# Mutating a nanobody against a helix-turn-helix protein

The target is a helix-turn-helix conjugative transposon-like domain-containing protein from Thermohalobacteraceae, possibly just one domain of it.

Target sequence: MDDKLIKELFQSAKKGNEKALEQLLIIFNPIIYKNSYINGEFDEDCYQELRIKLIDCIKNFKFNGITSVYDYLNI

The site is mostly helical. It combines hydrophobic residues such as Leu25, Ile26 and Ile55 with charged ones such as Glu22 and Arg51, and includes a loop from Glu41 to Asp43.

The starting nanobody, our first running best, is: QVQLVESGGGLVQSGDSLRLSCTASGRINSSTIMGWYRQAPGKRRELVADIDSIGVILYADSVKGRFTISRDNTKDTVYLQMNSLKPEDTAVYYCNAFLILTAERYWGKGTQVTVSS

Here is the predicted structure of the unmutated complex.
Amino acid sequence: MDDKLIKELFQSAKKGNEKALEQLLIIFNPIIYKNSYINGEFDEDCYQELRIKLIDCIKNFKFNGITSVYDYLNI
Amino acid sequence: QVQLVESGGGLVQSGDSLRLSCTASGRINSSTIMGWYRQAPGKRRELVADIDSIGVILYADSVKGRFTISRDNTKDTVYLQMNSLKPEDTAVYYCNAFLILTAERYWGKGTQVTVSS
């Protein structure tokens, strides 16, 4: 992942840019899906909740590297 | 509010194809991820495929190469083309809309797909 691009998208989305927010969800969606397994089974509530949590992260927190986003999502 | 109506389910034989449609009413424009989920009896509902507003797609591993999701934004409709169907694809298939800006989620009532051997 390109930290500079993600930082720019994060800042733009935080200011209300709808396309930037959508692009961030697109970028993180594969990782969210892979991390939506509980006890080896896909959990739809977990998948939906991680997407909601990512949106919350973008709206409420300053970007401090991709690892900090993963830490916020607890993945 | 958003209402989702699925159609195209039915009883087919192993190896057959089936095409599902889901039409949305209400406000589901840009910044909406649409998708198909399925739930077999006694199992949890699982993702089949997601498609975003610009056409970026995620498939579950179990359907890759056999299923194709597509989206017609002029009709607010998402499709699922299901090829090489297997008995394990038997489930109720649900349409989902995830509105990114509001984090709202909407579900259709589902359409039954039954694949006999």

Mutations are always in the binder, and numbering is sequential along each chain, not by an antibody scheme. All structures and outcomes here come from computation, not experiment.

## Trial 1: Ser31Ala

Should Ser31Ala be a priority? Not particularly: predicted binding is about the same, so the running best stays. This CDR1 serine only grazes target Glu18 and Glu22, and alanine still grazes Glu22, so the hydroxyl seems dispensable.

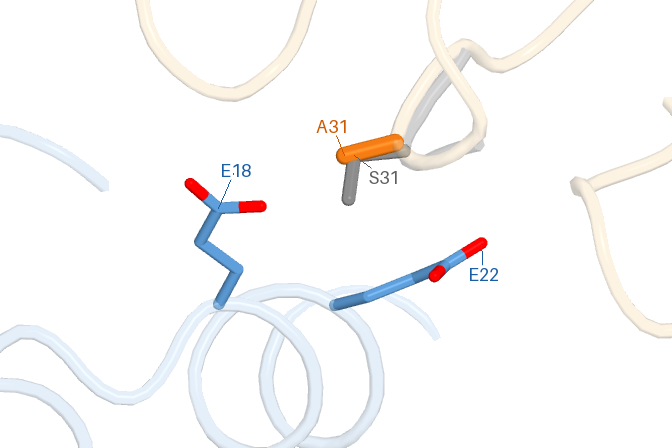
Ser31Ala near target Glu18 and Glu22, with the old side chain gray, the new one orange and target residues blue. These views use one predicted model apiece and draw its polar contacts as dashes; only those that persist from model to model count as bonds in the text.

## Trial 2: Leu101Pro and Thr102Ser

Should Leu101Pro with Thr102Ser bind worse than the running best? No, it is predicted to bind better, and both CDR3 mutations are carried forward. Proline keeps leucine's packing against target Glu18 but loses a backbone hydrogen bond to Lys59. Neither residue at 102 makes steady contact.

Elsewhere, binder Ser30 and Ser53 gain hydrogen bonds to target Lys19, and binder Ile33 meets target Leu25, while two other packing contacts lapse. Proline may stiffen the loop helpfully, but neither mutation can be credited alone.

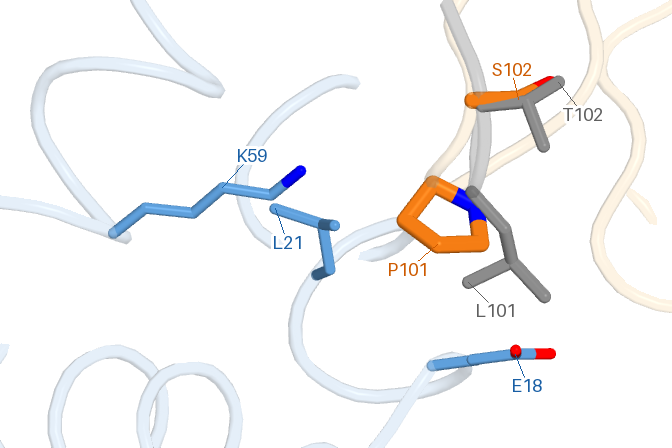
Leu101Pro and Thr102Ser with target Glu18, Leu21 and Lys59.

## Trial 3: Asp50Thr and Leu58Arg

Is Asp50Thr with Leu58Arg likely to hurt the interaction? Yes, predicted binding falls sharply, and no reliable complex emerges. In CDR2, Asp50 had a hydrogen bond to target Tyr47 and a salt bridge to Arg51, while Leu58 lay against target Asn29, Pro30 and Tyr33. Losing the acid or putting a charge on that largely nonpolar patch could each be responsible.

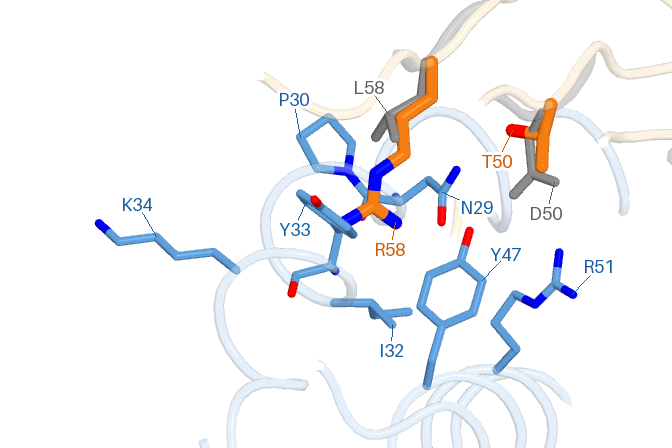
Asp50Thr and Leu58Arg laid onto the earlier pose, near target Tyr33, Tyr47 and Arg51.

## Trial 4: Ser53Val and Ile54Ala

Is Ser53Val with Ile54Ala worth prioritizing? No, predicted binding falls. In CDR2, Ser53 hydrogen-bonds to target Lys19 and Glu22, whereas valine merely brushes Glu22. Position 54 makes only glancing contact before and after. The lost hydrogen bonds are a plausible cause, though the mutations are not separated.

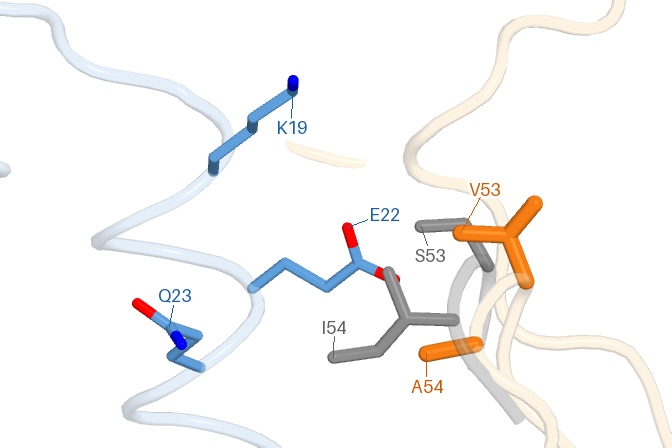
Ser53Val and Ile54Ala with target Lys19, Glu22 and Gln23.

## Trial 5: Asp50Ile and Ser53Asp

Would Asp50Ile with Ser53Asp trail the running best? Yes, by a wide predicted margin, with no dependable pose. Isoleucine cannot reproduce Asp50's polar bonds to target Tyr47 and Arg51. Aspartate at 53 would also bring negative charge toward target Glu22, where serine donated a hydrogen bond.

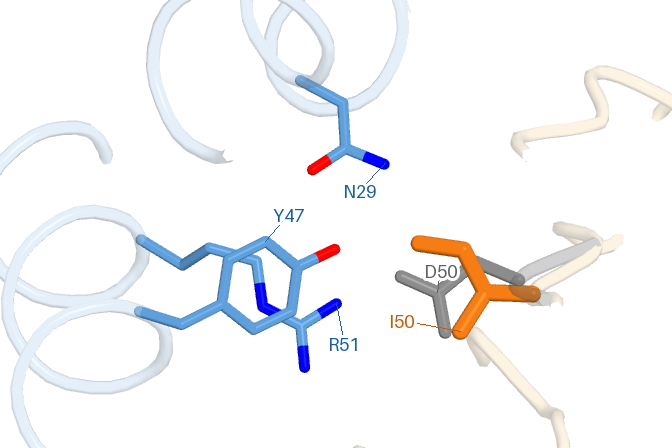
Asp50Ile laid onto the earlier pose, with target Asn29, Tyr47 and Arg51.

## Trial 6: Ser30Gln

Is Ser30Gln likely to hurt? No, the predicted interaction stays about the same, and the running best is unchanged. The CDR1 serine's hydrogen bonds to target Lys19 give way to light contact with Lys19 and Glu22. Binder Ser31 gains a hydrogen bond to target Glu18, which may compensate.

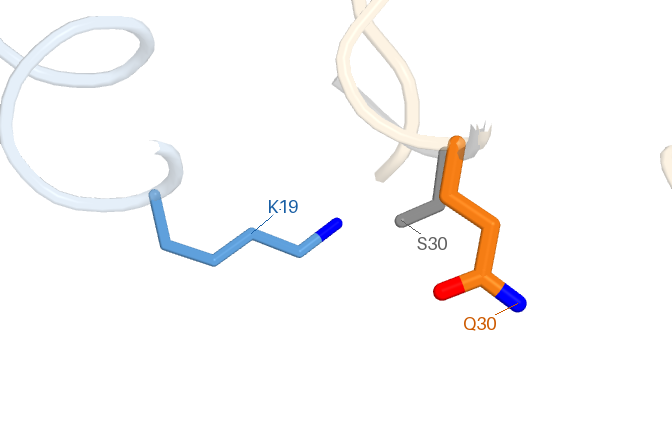
Ser30Gln beside target Lys19.

## Trial 7: Phe98Met

Should we prioritize Phe98Met? No, binding is predicted to weaken. In CDR3, Phe98 rests against target Arg51, Ile52 and Ile55, but methionine keeps only Arg51. A flexible chain apparently covers this surface less well than the flat ring.

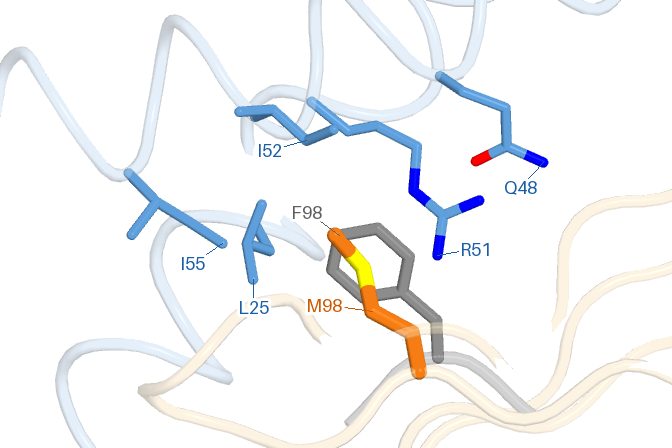
Phe98Met with target Arg51, Ile52 and Ile55.

## Trial 8: Ile33Arg

Should Ile33Arg bind worse than the running best? Yes, far worse in the prediction. The CDR1 isoleucine packs against target Leu25, whereas arginine sits close to target Arg51. Lost hydrophobic contact and charge repulsion probably outweigh the salt bridges that binder Arg105 gains with target Glu44 and Asp45.

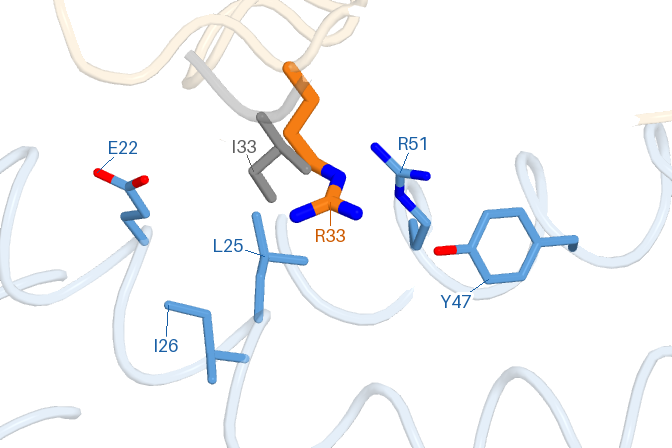
Ile33Arg near target Leu25 and Arg51.

## Trial 9: Ser30Leu and Ser31Asn

Might Ser30Leu with Ser31Asn harm the interaction? Yes, the predicted loss is large, and the complex cannot be placed reliably. Ser30 had hydrogen-bonded to target Lys19, while Ser31 only skimmed the surface. Each position tolerated an earlier mutation, so these contacts do not explain the drop.

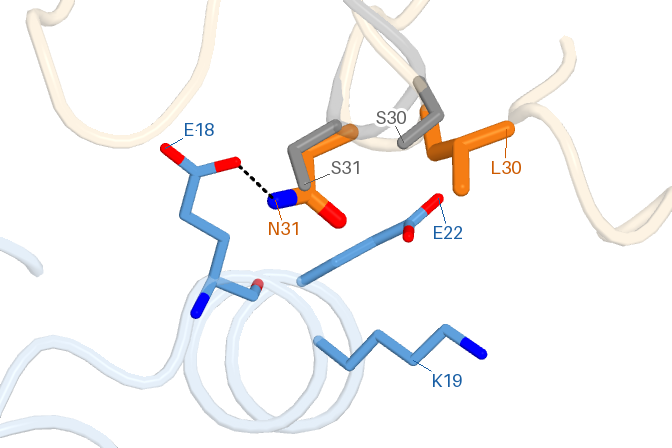
Ser30Leu and Ser31Asn with target Glu18, Lys19 and Glu22.

## Trial 10: Leu58Tyr

Does Leu58Tyr deserve priority? No, predicted binding drops steeply. Tyrosine keeps leucine's contacts with target Asn29 and Pro30 but loses Tyr33. New contacts form elsewhere, yet binder Ile100 loses target Leu25 and binder Pro101 loses target Glu18. The bulkier ring may shift the whole nanobody.

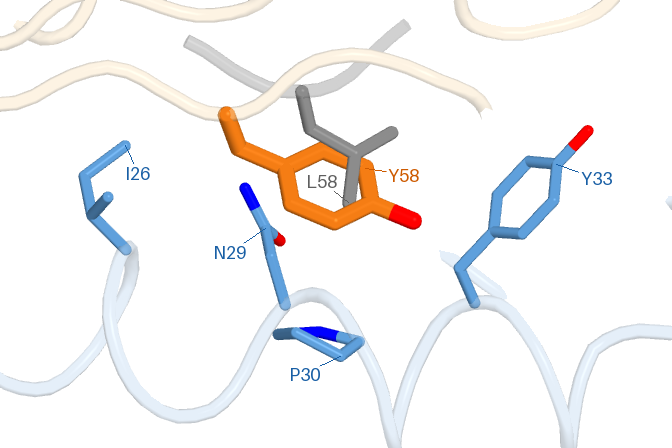
Leu58Tyr with target Asn29, Pro30 and Tyr33.

## Trial 11: Ser53Glu and Leu58Tyr

Would Ser53Glu with Leu58Tyr fall behind the running best? Yes, it is predicted to bind far worse, with no trustworthy pose. Glutamate would face target Glu22 with a like charge, in place of serine's hydrogen bonds. However, Leu58Tyr is already very costly alone, so glutamate's share is unknown.

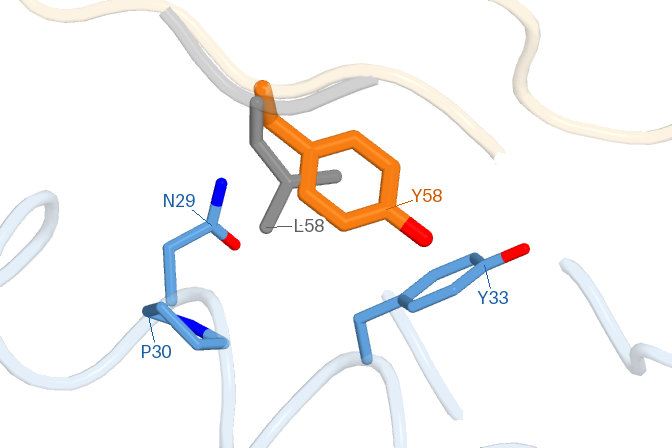
Leu58Tyr laid onto the earlier pose, with target Asn29, Pro30 and Tyr33.

## Trial 12: Phe98Trp

Is Phe98Trp likely to hurt? Yes, greatly, according to the prediction. Tryptophan keeps target Arg51 and Ile55 and trades Ile52 for Leu25, while binder Ile100 stops packing against target Glu22. These modest changes do not fully explain the loss, but together with methionine they suggest that phenylalanine's shape matters.

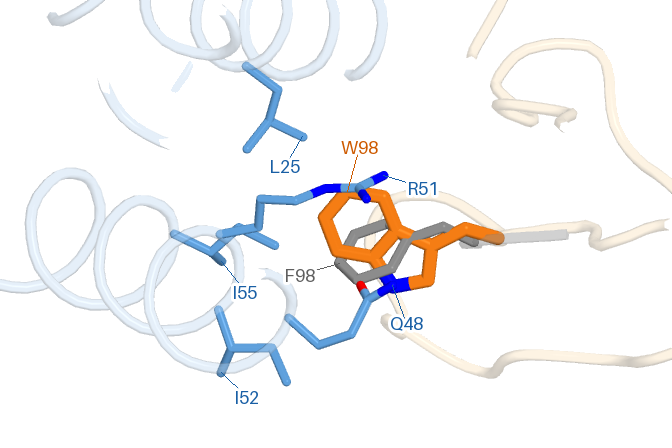
Phe98Trp with target Leu25, Arg51, Ile52 and Ile55.

## Trial 13: Asp50Gln

Should Asp50Gln be a priority? No, predicted binding declines. Glutamine retains the hydrogen bond to target Tyr47 but, being neutral, loses the salt bridge to Arg51. This single mutation suggests that the charge itself contributes.

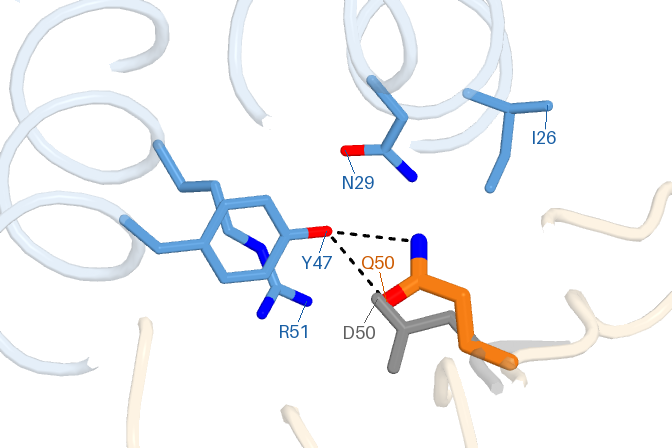
Asp50Gln with target Tyr47 and Arg51.

## Trial 14: Asp52Ser

Should Asp52Ser bind worse than the running best? No, it is expected to bind better and becomes the new running best. This CDR2 aspartate sits close to the like charge of target Glu22. Serine keeps the contact with target Ile26 and probably relieves the repulsion. Binder Asp50 also gains a hydrogen bond to target Asn29, while binder Ser53 loses its bond to target Lys19.

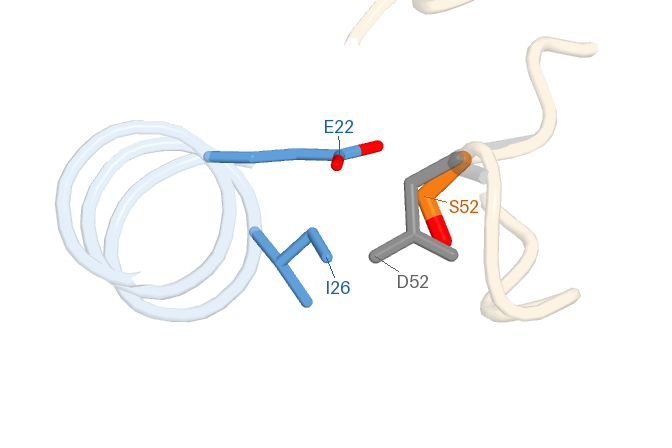
Asp52Ser with target Glu22 and Ile26.

## Trial 15: Ser52Asn and Ala103Val

Could Ser52Asn with Ala103Val harm the interaction? Yes, it is predicted to. Asparagine contacts target Ile26 just as serine does, and in CDR3 valine packs against target Ile52 and Ile55, which alanine only grazed. The contacts offer no clear reason for the decline, and either mutation could be responsible.

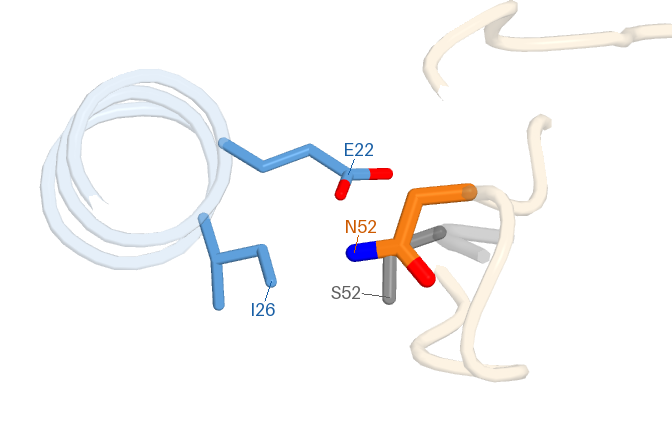
Ser52Asn with target Glu22 and Ile26.

## Trial 16: Ser53Leu and Phe98Asn

Is Ser53Leu with Phe98Asn worth prioritizing? No, predicted binding is far weaker, and no convincing complex forms. Leucine lacks the hydroxyl that bonded to target Glu22, while small, polar asparagine replaces the ring lying against target Arg51 and Ile55. Either change could account for the loss.

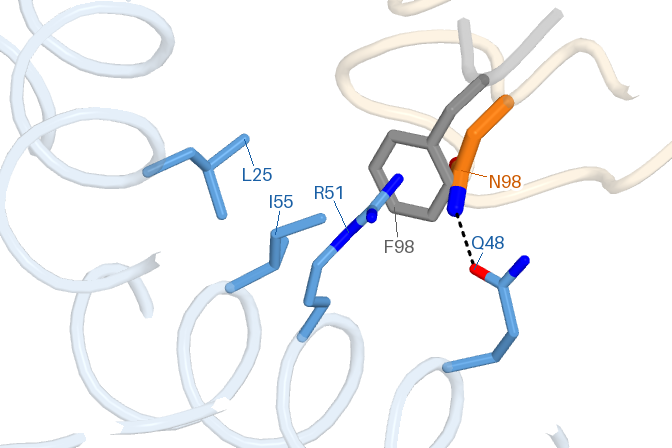
Phe98Asn with target Leu25, Arg51 and Ile55.

## Trial 17: Asp50Lys

Would Asp50Lys do worse than the running best? Yes, far worse in the prediction, leaving the pose uncertain. Asp50 now bonds with target Asn29, Tyr47 and Arg51. Lysine reverses the charge and would probably repel that arginine.

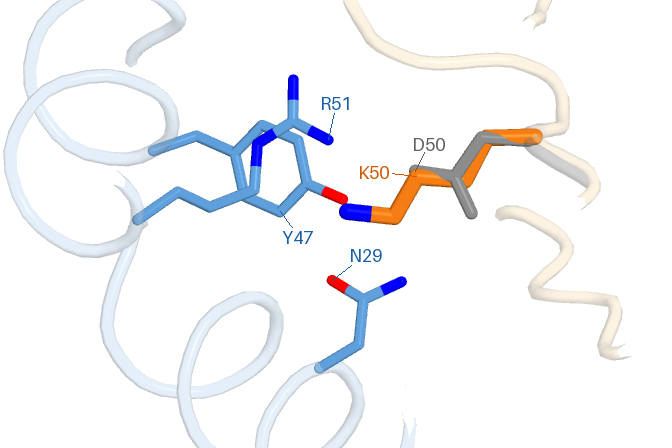
Asp50Lys laid onto the earlier pose, with target Asn29, Tyr47 and Arg51.

## Trial 18: Asp50Gly

Is Asp50Gly likely to hurt? Yes, the predicted fall is large, again without a reliable pose. Glycine has no side chain to offer target Asn29, Tyr47 or Arg51. Since it adds neither bulk nor positive charge, losing aspartate's bonds may be enough, though backbone flexibility could contribute.

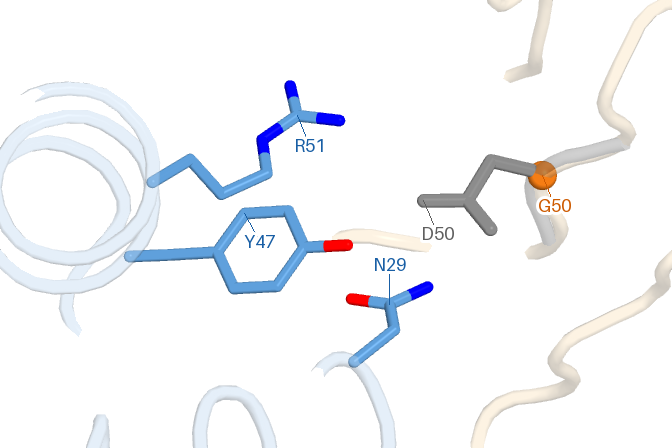
Asp50Gly laid onto the earlier pose, with target Asn29, Tyr47 and Arg51.

## The overall best design

The best design comes from trial 14 and carries Asp52Ser, Leu101Pro and Thr102Ser. It is predicted to bind far better than the start, with a confidently modelled interface.

Its sequence is: QVQLVESGGGLVQSGDSLRLSCTASGRINSSTIMGWYRQAPGKRRELVADISSIGVILYADSVKGRFTISRDNTKDTVYLQMNSLKPEDTAVYYCNAFLIPSAERYWGKGTQVTVSS

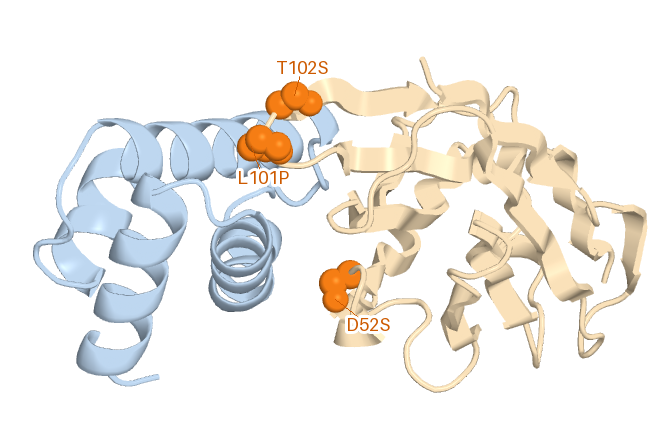
The final complex, with the target pale blue, the binder pale orange and side chains that differ from the start as orange spheres.

## What this target wants from a binder

The predictions favor an acid at binder position 50, where aspartate pairs with target Arg51 and hydrogen-bonds to Asn29 and Tyr47. Near target Glu22, they favor small, neutral serines at binder positions 52 and 53, although 53 was only changed alongside other mutations.

They also favor well-fitted hydrophobic side chains: binder Phe98 against target Arg51 and Ile55, binder Leu58 against target Tyr33, and binder Ile33 against target Leu25. Binder Pro101 and Ser102 are favored as a pair, while positions 30 and 31 tolerate some single changes.

Other contacts were never tested by mutation. Binder Ile100 packs against target Leu21, Glu22 and Leu25. In the framework, Leu47 meets target Tyr33, Phe42 and Tyr47, and the binder's Arg44 and Arg45 pair with target Asp43 and Glu44.

The predictions argue against positive charge near target Arg51, negative charge beside target Glu22, bulkier rings at binder positions 58 and 98, and any of the tested replacements for binder Asp50.